The surface covered by the starting nanobody was a patch of short strands, a loop and the beginning of a helix, with acidic side chains set around a small nonpolar centre. It belonged to the target, an initiator Rep protein WH1 domain-containing protein from Planococcus. Every structure here was a computed model, and every binding outcome a prediction drawn from such models.

The target sequence: MGVFILEHQIINEGKYMMEIYQGNALTEMEKKIIFIVASLVNKTDQEDQTYELPIDELYRFLELEGLNSHLQFKEIIDELMSKVVEIPREDGGWLMTHWLASVKYIKDTEVIQFTFSSKLMPYFLQLKRYLFNCKS

The starting nanobody, numbered sequentially rather than by an antibody scheme: EVQLVESGGGLVQTGDSLRLSCAASGSTDPILYMAWFRQAPGKQRELVARVALDLSTKYADFAKVRFTISRDTAKQTVYLQMSSLRPEDTAVYYCAVYISGRYYWGQGTQVTVSS

At the outset, the binder's CDR3 lay against the target's E52, L53, P54 and V111. Binder Y33 touched target P54 and E57, binder R50 made salt bridges to D56 and E57, and the framework rested on the target loop at D108 and T109. This design served as the first lead.

The first trial combined R50H and G101W, and was predicted to bind more weakly. No reliable pose emerged. In CDR2, histidine could hardly replace arginine's long, charged reach to target D56 and E57. In CDR3, tryptophan may have crowded the spot where glycine's backbone hydrogen-bonded to that of target E52. Either could have been responsible, and the starting design stayed.

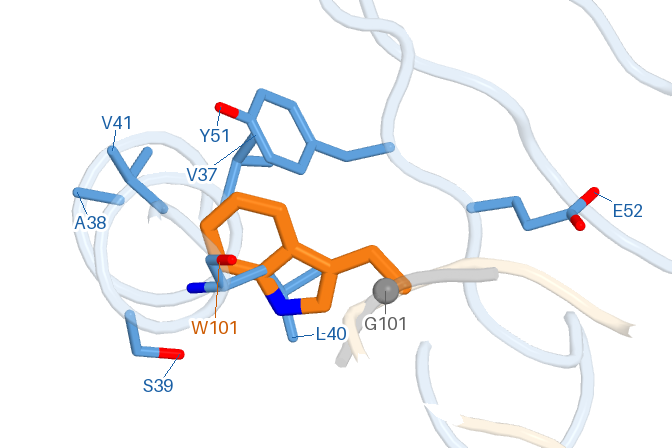
G101W laid onto the earlier pose near target L40, Y51 and E52, with the old side chain gray, the new one orange and target residues blue. The close-ups each come from a single predicted structure, whose polar contacts are dashed; the text follows the consensus of the predictions, so the two can differ.

With L32Q and Y33A, both in CDR1, the modelled interaction got stronger. L32 had made no steady contact, whereas glutamine packed against target V3 and hydrogen-bonded to its backbone. Alanine gave up the tyrosine's contacts with target P54 and E57 and met F4, as binder Y98 now did too. Removing the ring perhaps made room for the target's N-terminus. Both mutations were carried forward.

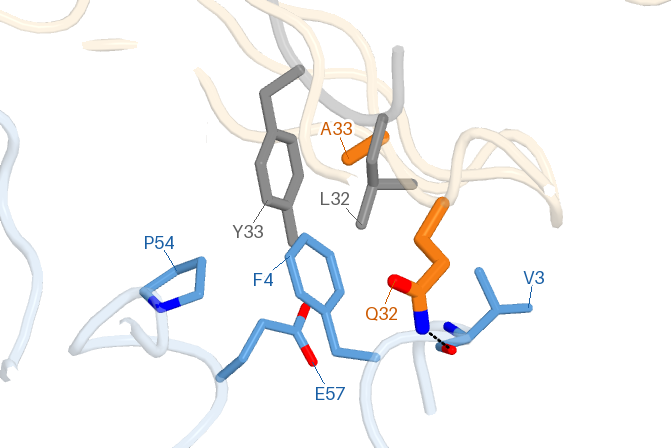
L32Q and Y33A with target V3, F4, P54 and E57.

Next came K58P and R102N, predicted to destabilize the complex severely. Binder K58 had leaned on target D56, while R102 only grazed Q49, T50 and E52. The variant had no dependable pose. Losing two positive charges beside an acidic surface was a plausible cause, as was proline distorting CDR2. The current lead stood.

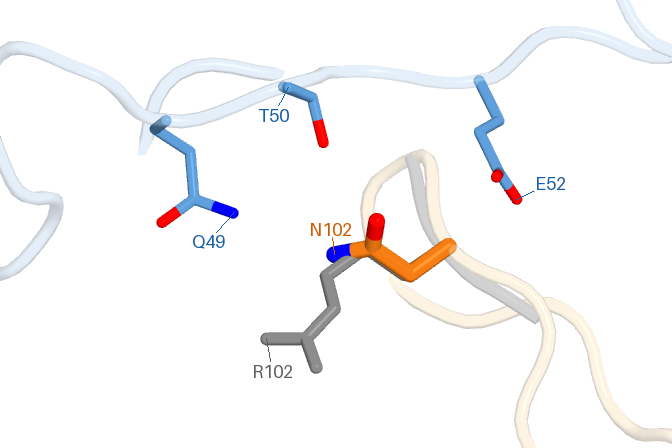
R102N placed on the earlier pose beside target Q49, T50 and E52.

The fourth trial, A52S, S100N and Y103L, was predicted to bind much more tightly. Binder positions 52 and 100 remained marginal, brushing target F4 and L40 respectively. Leucine kept the tyrosine's packing on target V111, added packing on E52 and restored a backbone hydrogen bond to it. In the framework, L47 paired backbones with target D108, although E46 came close to that like charge, R50 lost its bridge to E57 and W105 left T109. The smaller residue at 103 may have let the binder settle differently, but all three mutations entered the current lead together.

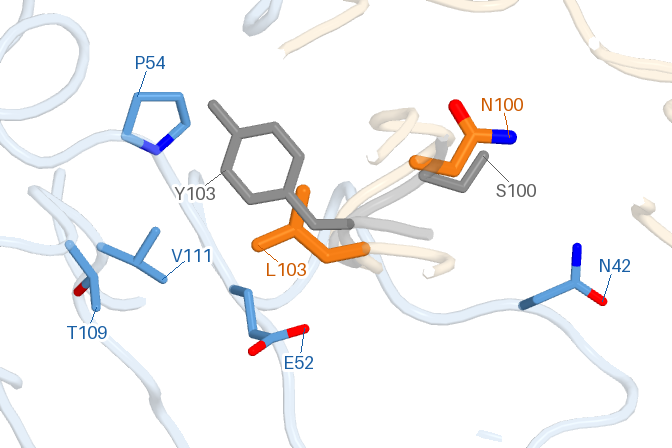
Y103L and S100N with target N42, E52, P54, T109 and V111.

N100R with L103I made the modelled interaction weaker. The pose shifted, with arginine hydrogen-bonding to the backbone of target L40 and V41 but also approaching the positive K128. Isoleucine still packed on target E52 and V111, yet lost the backbone hydrogen bond, and some framework contacts with D108 and T109 went too. The new bonds apparently did not repay those costs, and neither mutation was kept.

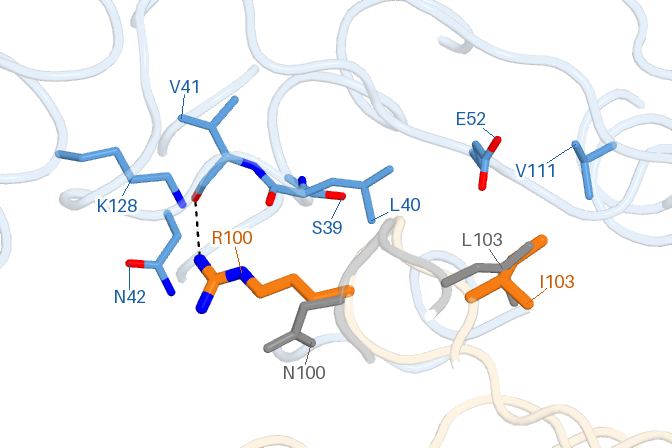
N100R and L103I with target L40, V41, E52, V111 and K128.

Q32L and A33Y returned CDR1 to its starting sequence, and the variant was predicted to bind far more weakly. In the current lead, Q32 packed on target V3 and F4, and A33 on F4. With the original residues back, no convincing pose was found. This supported the pair's value without separating their contributions, and Q32 and A33 stayed.

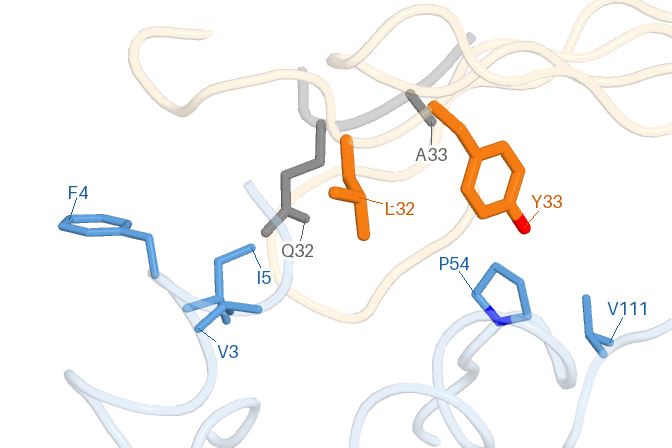
Q32L and A33Y near target V3, F4, I5 and P54.

In the seventh trial, Y98V and R102H were predicted to destabilize the complex greatly. Binder Y98 had covered target F4, E52, L53 and P54, and R102 by now formed a salt bridge with D45 and a hydrogen bond with Q49. The variant took a different pose, with valine on target M17 and I20 and histidine just reaching R129 and Y130. Losing both ring and charge probably left CDR3 poorly anchored, and the pair was dropped.

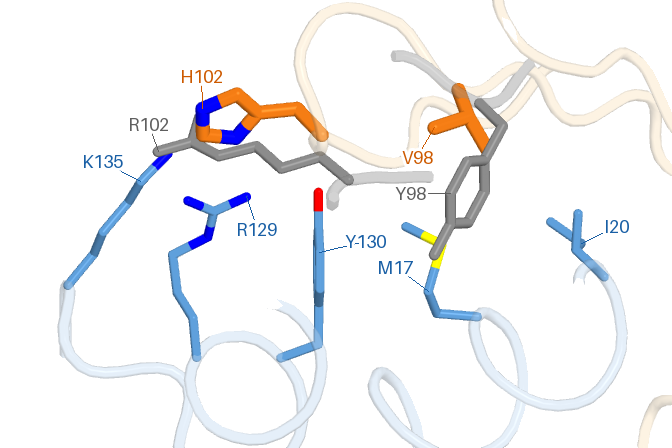
Y98V and R102H, with the old binder laid onto the new pose, near target M17, I20, R129 and Y130.

P30S together with Y98F was predicted to bind more tightly. Position 30 in CDR1 made no lasting contact with either residue. Phenylalanine gave up the tyrosine's hydrogen bond to the target E52 backbone and packed on P54 and V111, a nonpolar pair suited to a plain ring. Binder F37 also reached V111 and R50 regained E57, while L47 left T109. Better central packing was a reasonable inference, though serine might have helped indirectly. This became the current lead.

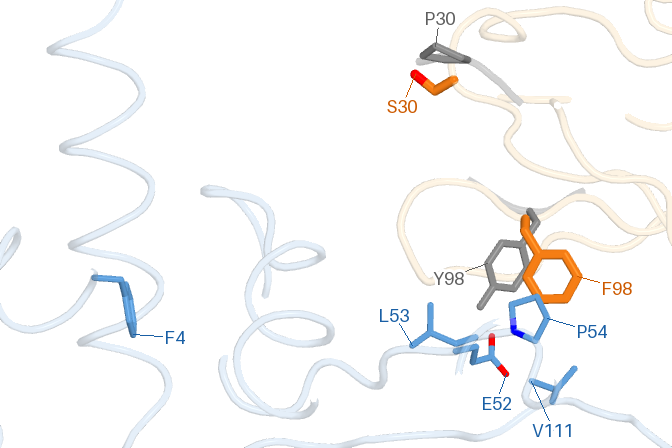
Y98F and P30S with target F4, E52, L53, P54 and V111.

The modelled interaction got much weaker with F98V, N100V and R102S. CDR3 lost its ring on target P54 and V111, its light touch on L40 and its links to D45 and Q49. In a different pose, V98 met target M17 and I20, V100 met E90, and the S102 backbone bonded to Y130. As before, changing 98 and 102 together accompanied a move away from the site. The current lead was retained.

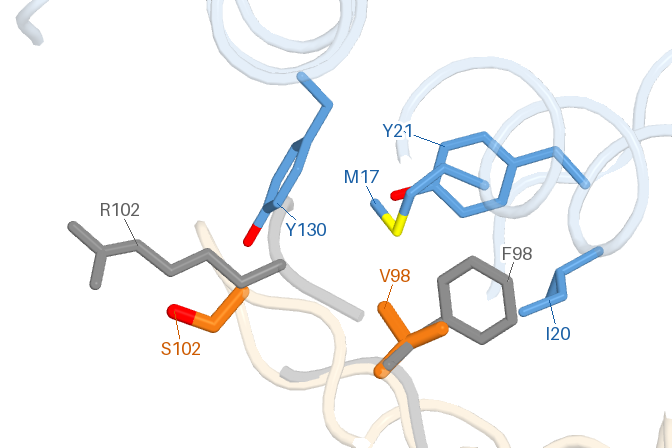
F98V and R102S, with the old binder laid onto the new pose, near target M17, I20, Y21 and Y130.

The tenth trial paired S52D with F98K and was predicted to bind far more weakly. It yielded no trustworthy pose and was set aside. Binder S52 had come to hydrogen-bond with target E57, which would be expected to repel an aspartate. Lysine, meanwhile, put a charge where phenylalanine had covered the nonpolar P54 and V111.

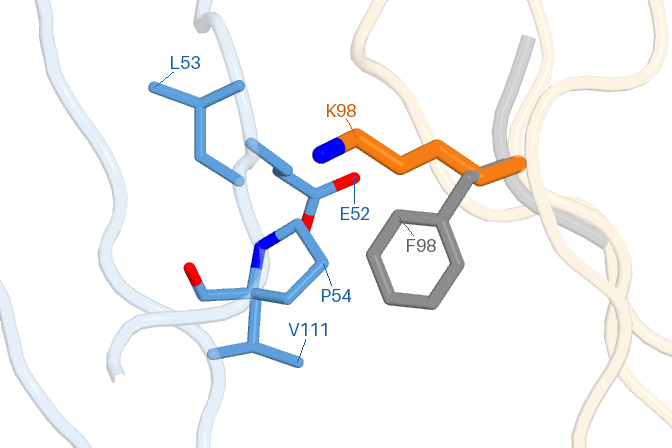
F98K placed on the earlier pose beside target E52, L53, P54 and V111.

S52G, K58G and G101F were predicted to destabilize the complex sharply. The glycines removed the hydroxyl that bonded to target E57 and the lysine lying against D56 and E110. Phenylalanine added bulk at the backbone pairing with E52. With no settled pose, these possible causes could not be untangled, and none of the mutations was kept.

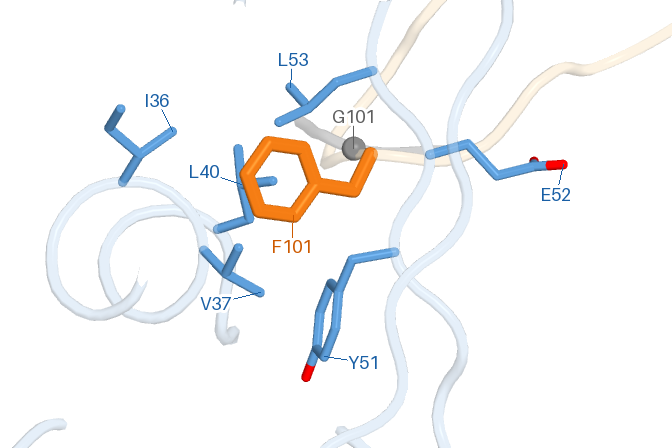
G101F laid onto the earlier pose among target V37, L40, Y51, E52 and L53.

For R50W with G101R, the modelled interaction became far weaker. Again no pose could be trusted, and the current lead held. Tryptophan might have packed on target P54 as arginine did, but could not form the salt bridges to D56 and E57. Arginine at 101, like the aromatic residues tried there, may have been too large for the close approach to target E52.

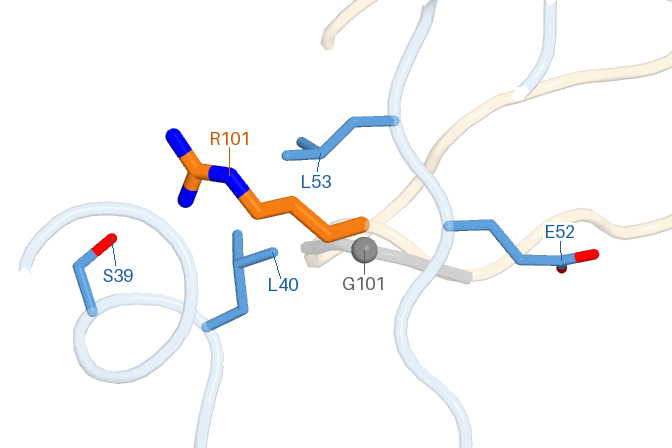
G101R set on the earlier pose near target S39, L40, E52 and L53.

Trial thirteen, S52A and L103Y, was predicted to bind much more weakly. These reversions removed the hydroxyl facing target E57 and put a larger ring where leucine sat on V111. The variant lacked a reliable pose and was discarded. Both residues had been tolerated in the starting design, so their effect seemed to depend on the rest of the binder.

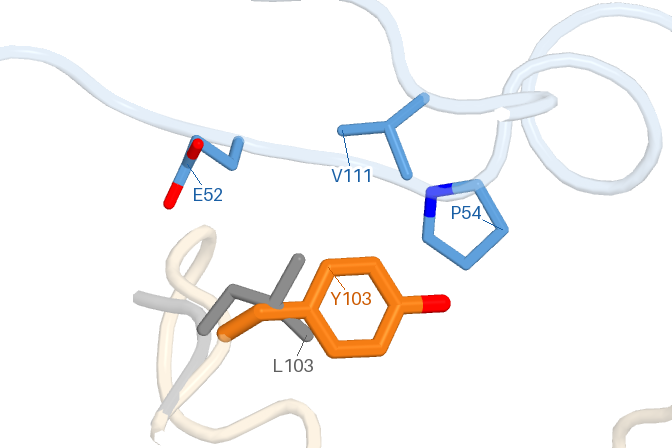
L103Y laid onto the earlier pose beside target E52, P54 and V111.

S52A, F98Y and L103Y together also made the modelled interaction weaker than the current lead's, though less severely. A pose was found, with A52 on target V3, Y98 touching V3, F4, E52 and P54, and Y103 retaining its contacts with E52 and V111. Only F98Y distinguished this from the previous variant, so tyrosine helped in this setting, perhaps through its hydrogen bond to the target E52 backbone. Still, the bond from 52 to target E57 and the packing of 98 and F37 on V111 were gone, and the current lead remained.

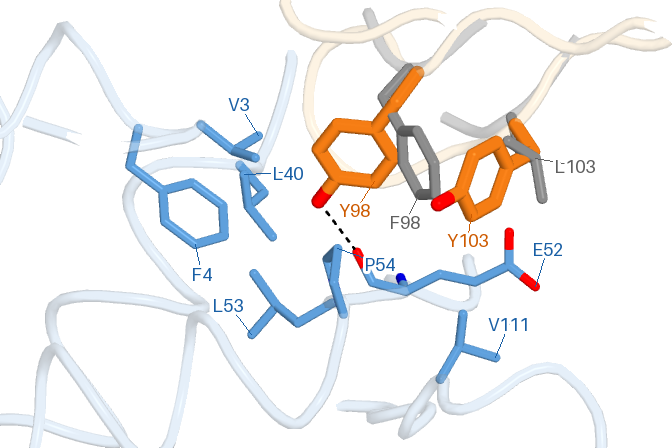
F98Y and L103Y, with the old binder laid onto the new pose, near target V3, F4, E52, P54 and V111.

R50L and L103M were predicted to destabilize the complex heavily. Leucine offered no charge to target D56 and E57, and flexible methionine may have fitted V111 less snugly. The salt bridges seemed the greater loss, but without a credible pose that remained an inference. Neither mutation was adopted.

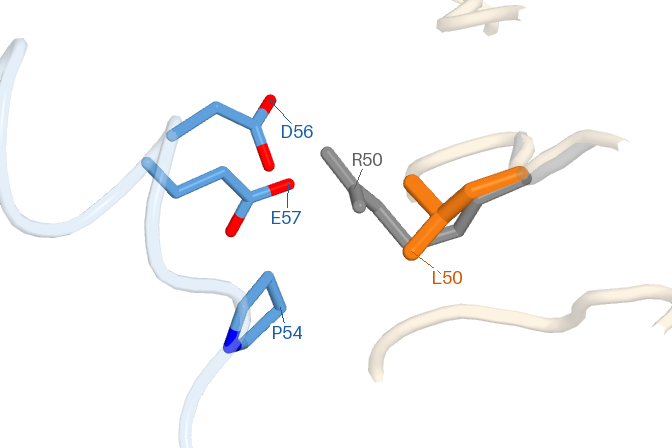
R50L placed on the earlier pose next to target P54, D56 and E57.

With R50W and F98Y, the binder was predicted to bind far more weakly. There was no dependable pose, and the current lead was unchanged. Tyrosine at 98 had sat over target P54 in several earlier models, so suspicion fell mainly on losing arginine's bridges to D56 and E57.

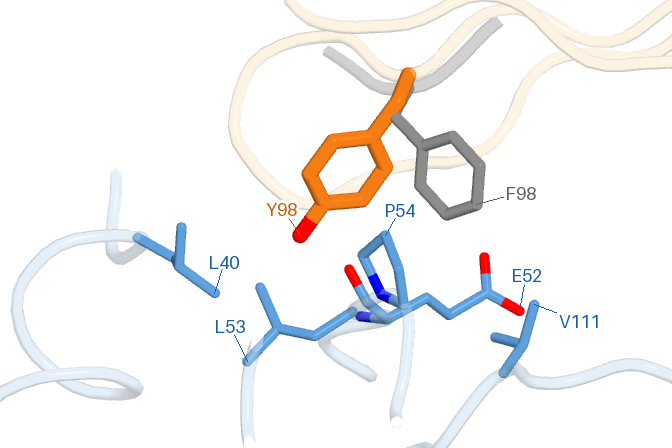
F98Y laid onto the earlier pose near target L40, E52, L53, P54 and V111.

The best design was therefore that of the eighth trial, carrying P30S, L32Q, Y33A, A52S, Y98F, S100N and Y103L. It was predicted to bind much more tightly than the start, with moderate confidence in its modelled interface.

Its sequence: EVQLVESGGGLVQTGDSLRLSCAASGSTDSIQAMAWFRQAPGKQRELVARVSLDLSTKYADFAKVRFTISRDTAKQTVYLQMSSLRPEDTAVYYCAVFINGRLYWGQGTQVTVSS

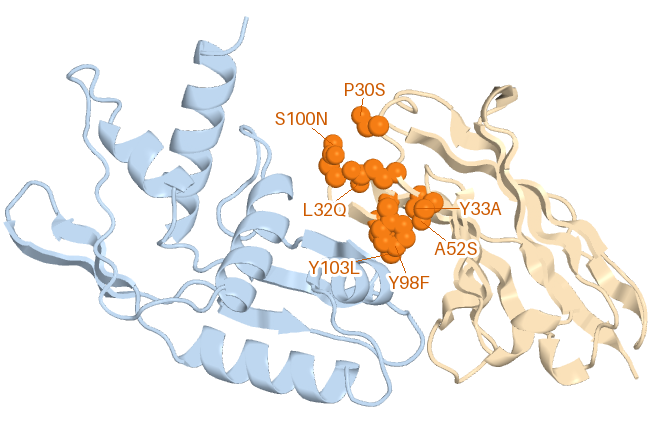
The whole final complex, with the target pale blue, the binder pale orange and side chains that differ from the start as orange spheres.

The predictions favored a nonpolar centre surrounded by partners for the target's acids. Binder F98, L103 and F37 covered target V111, with F98 also on P54. Around them, R50 bridged D56 and E57, S52 bonded to E57, K58 lay against D56 and E110, and R102 paired with D45. Backbone hydrogen bonds tied G101 and L103 to target E52, and L47 to D108. In CDR1, Q32 with a small A33 was preferred as a pair.

The changes to avoid, as far as these combined mutations could show, were removing the positive charges at 50, 58 or 102, adding bulk at 101, placing an acid at 52, and replacing the aromatic ring at 98 with a small or charged side chain.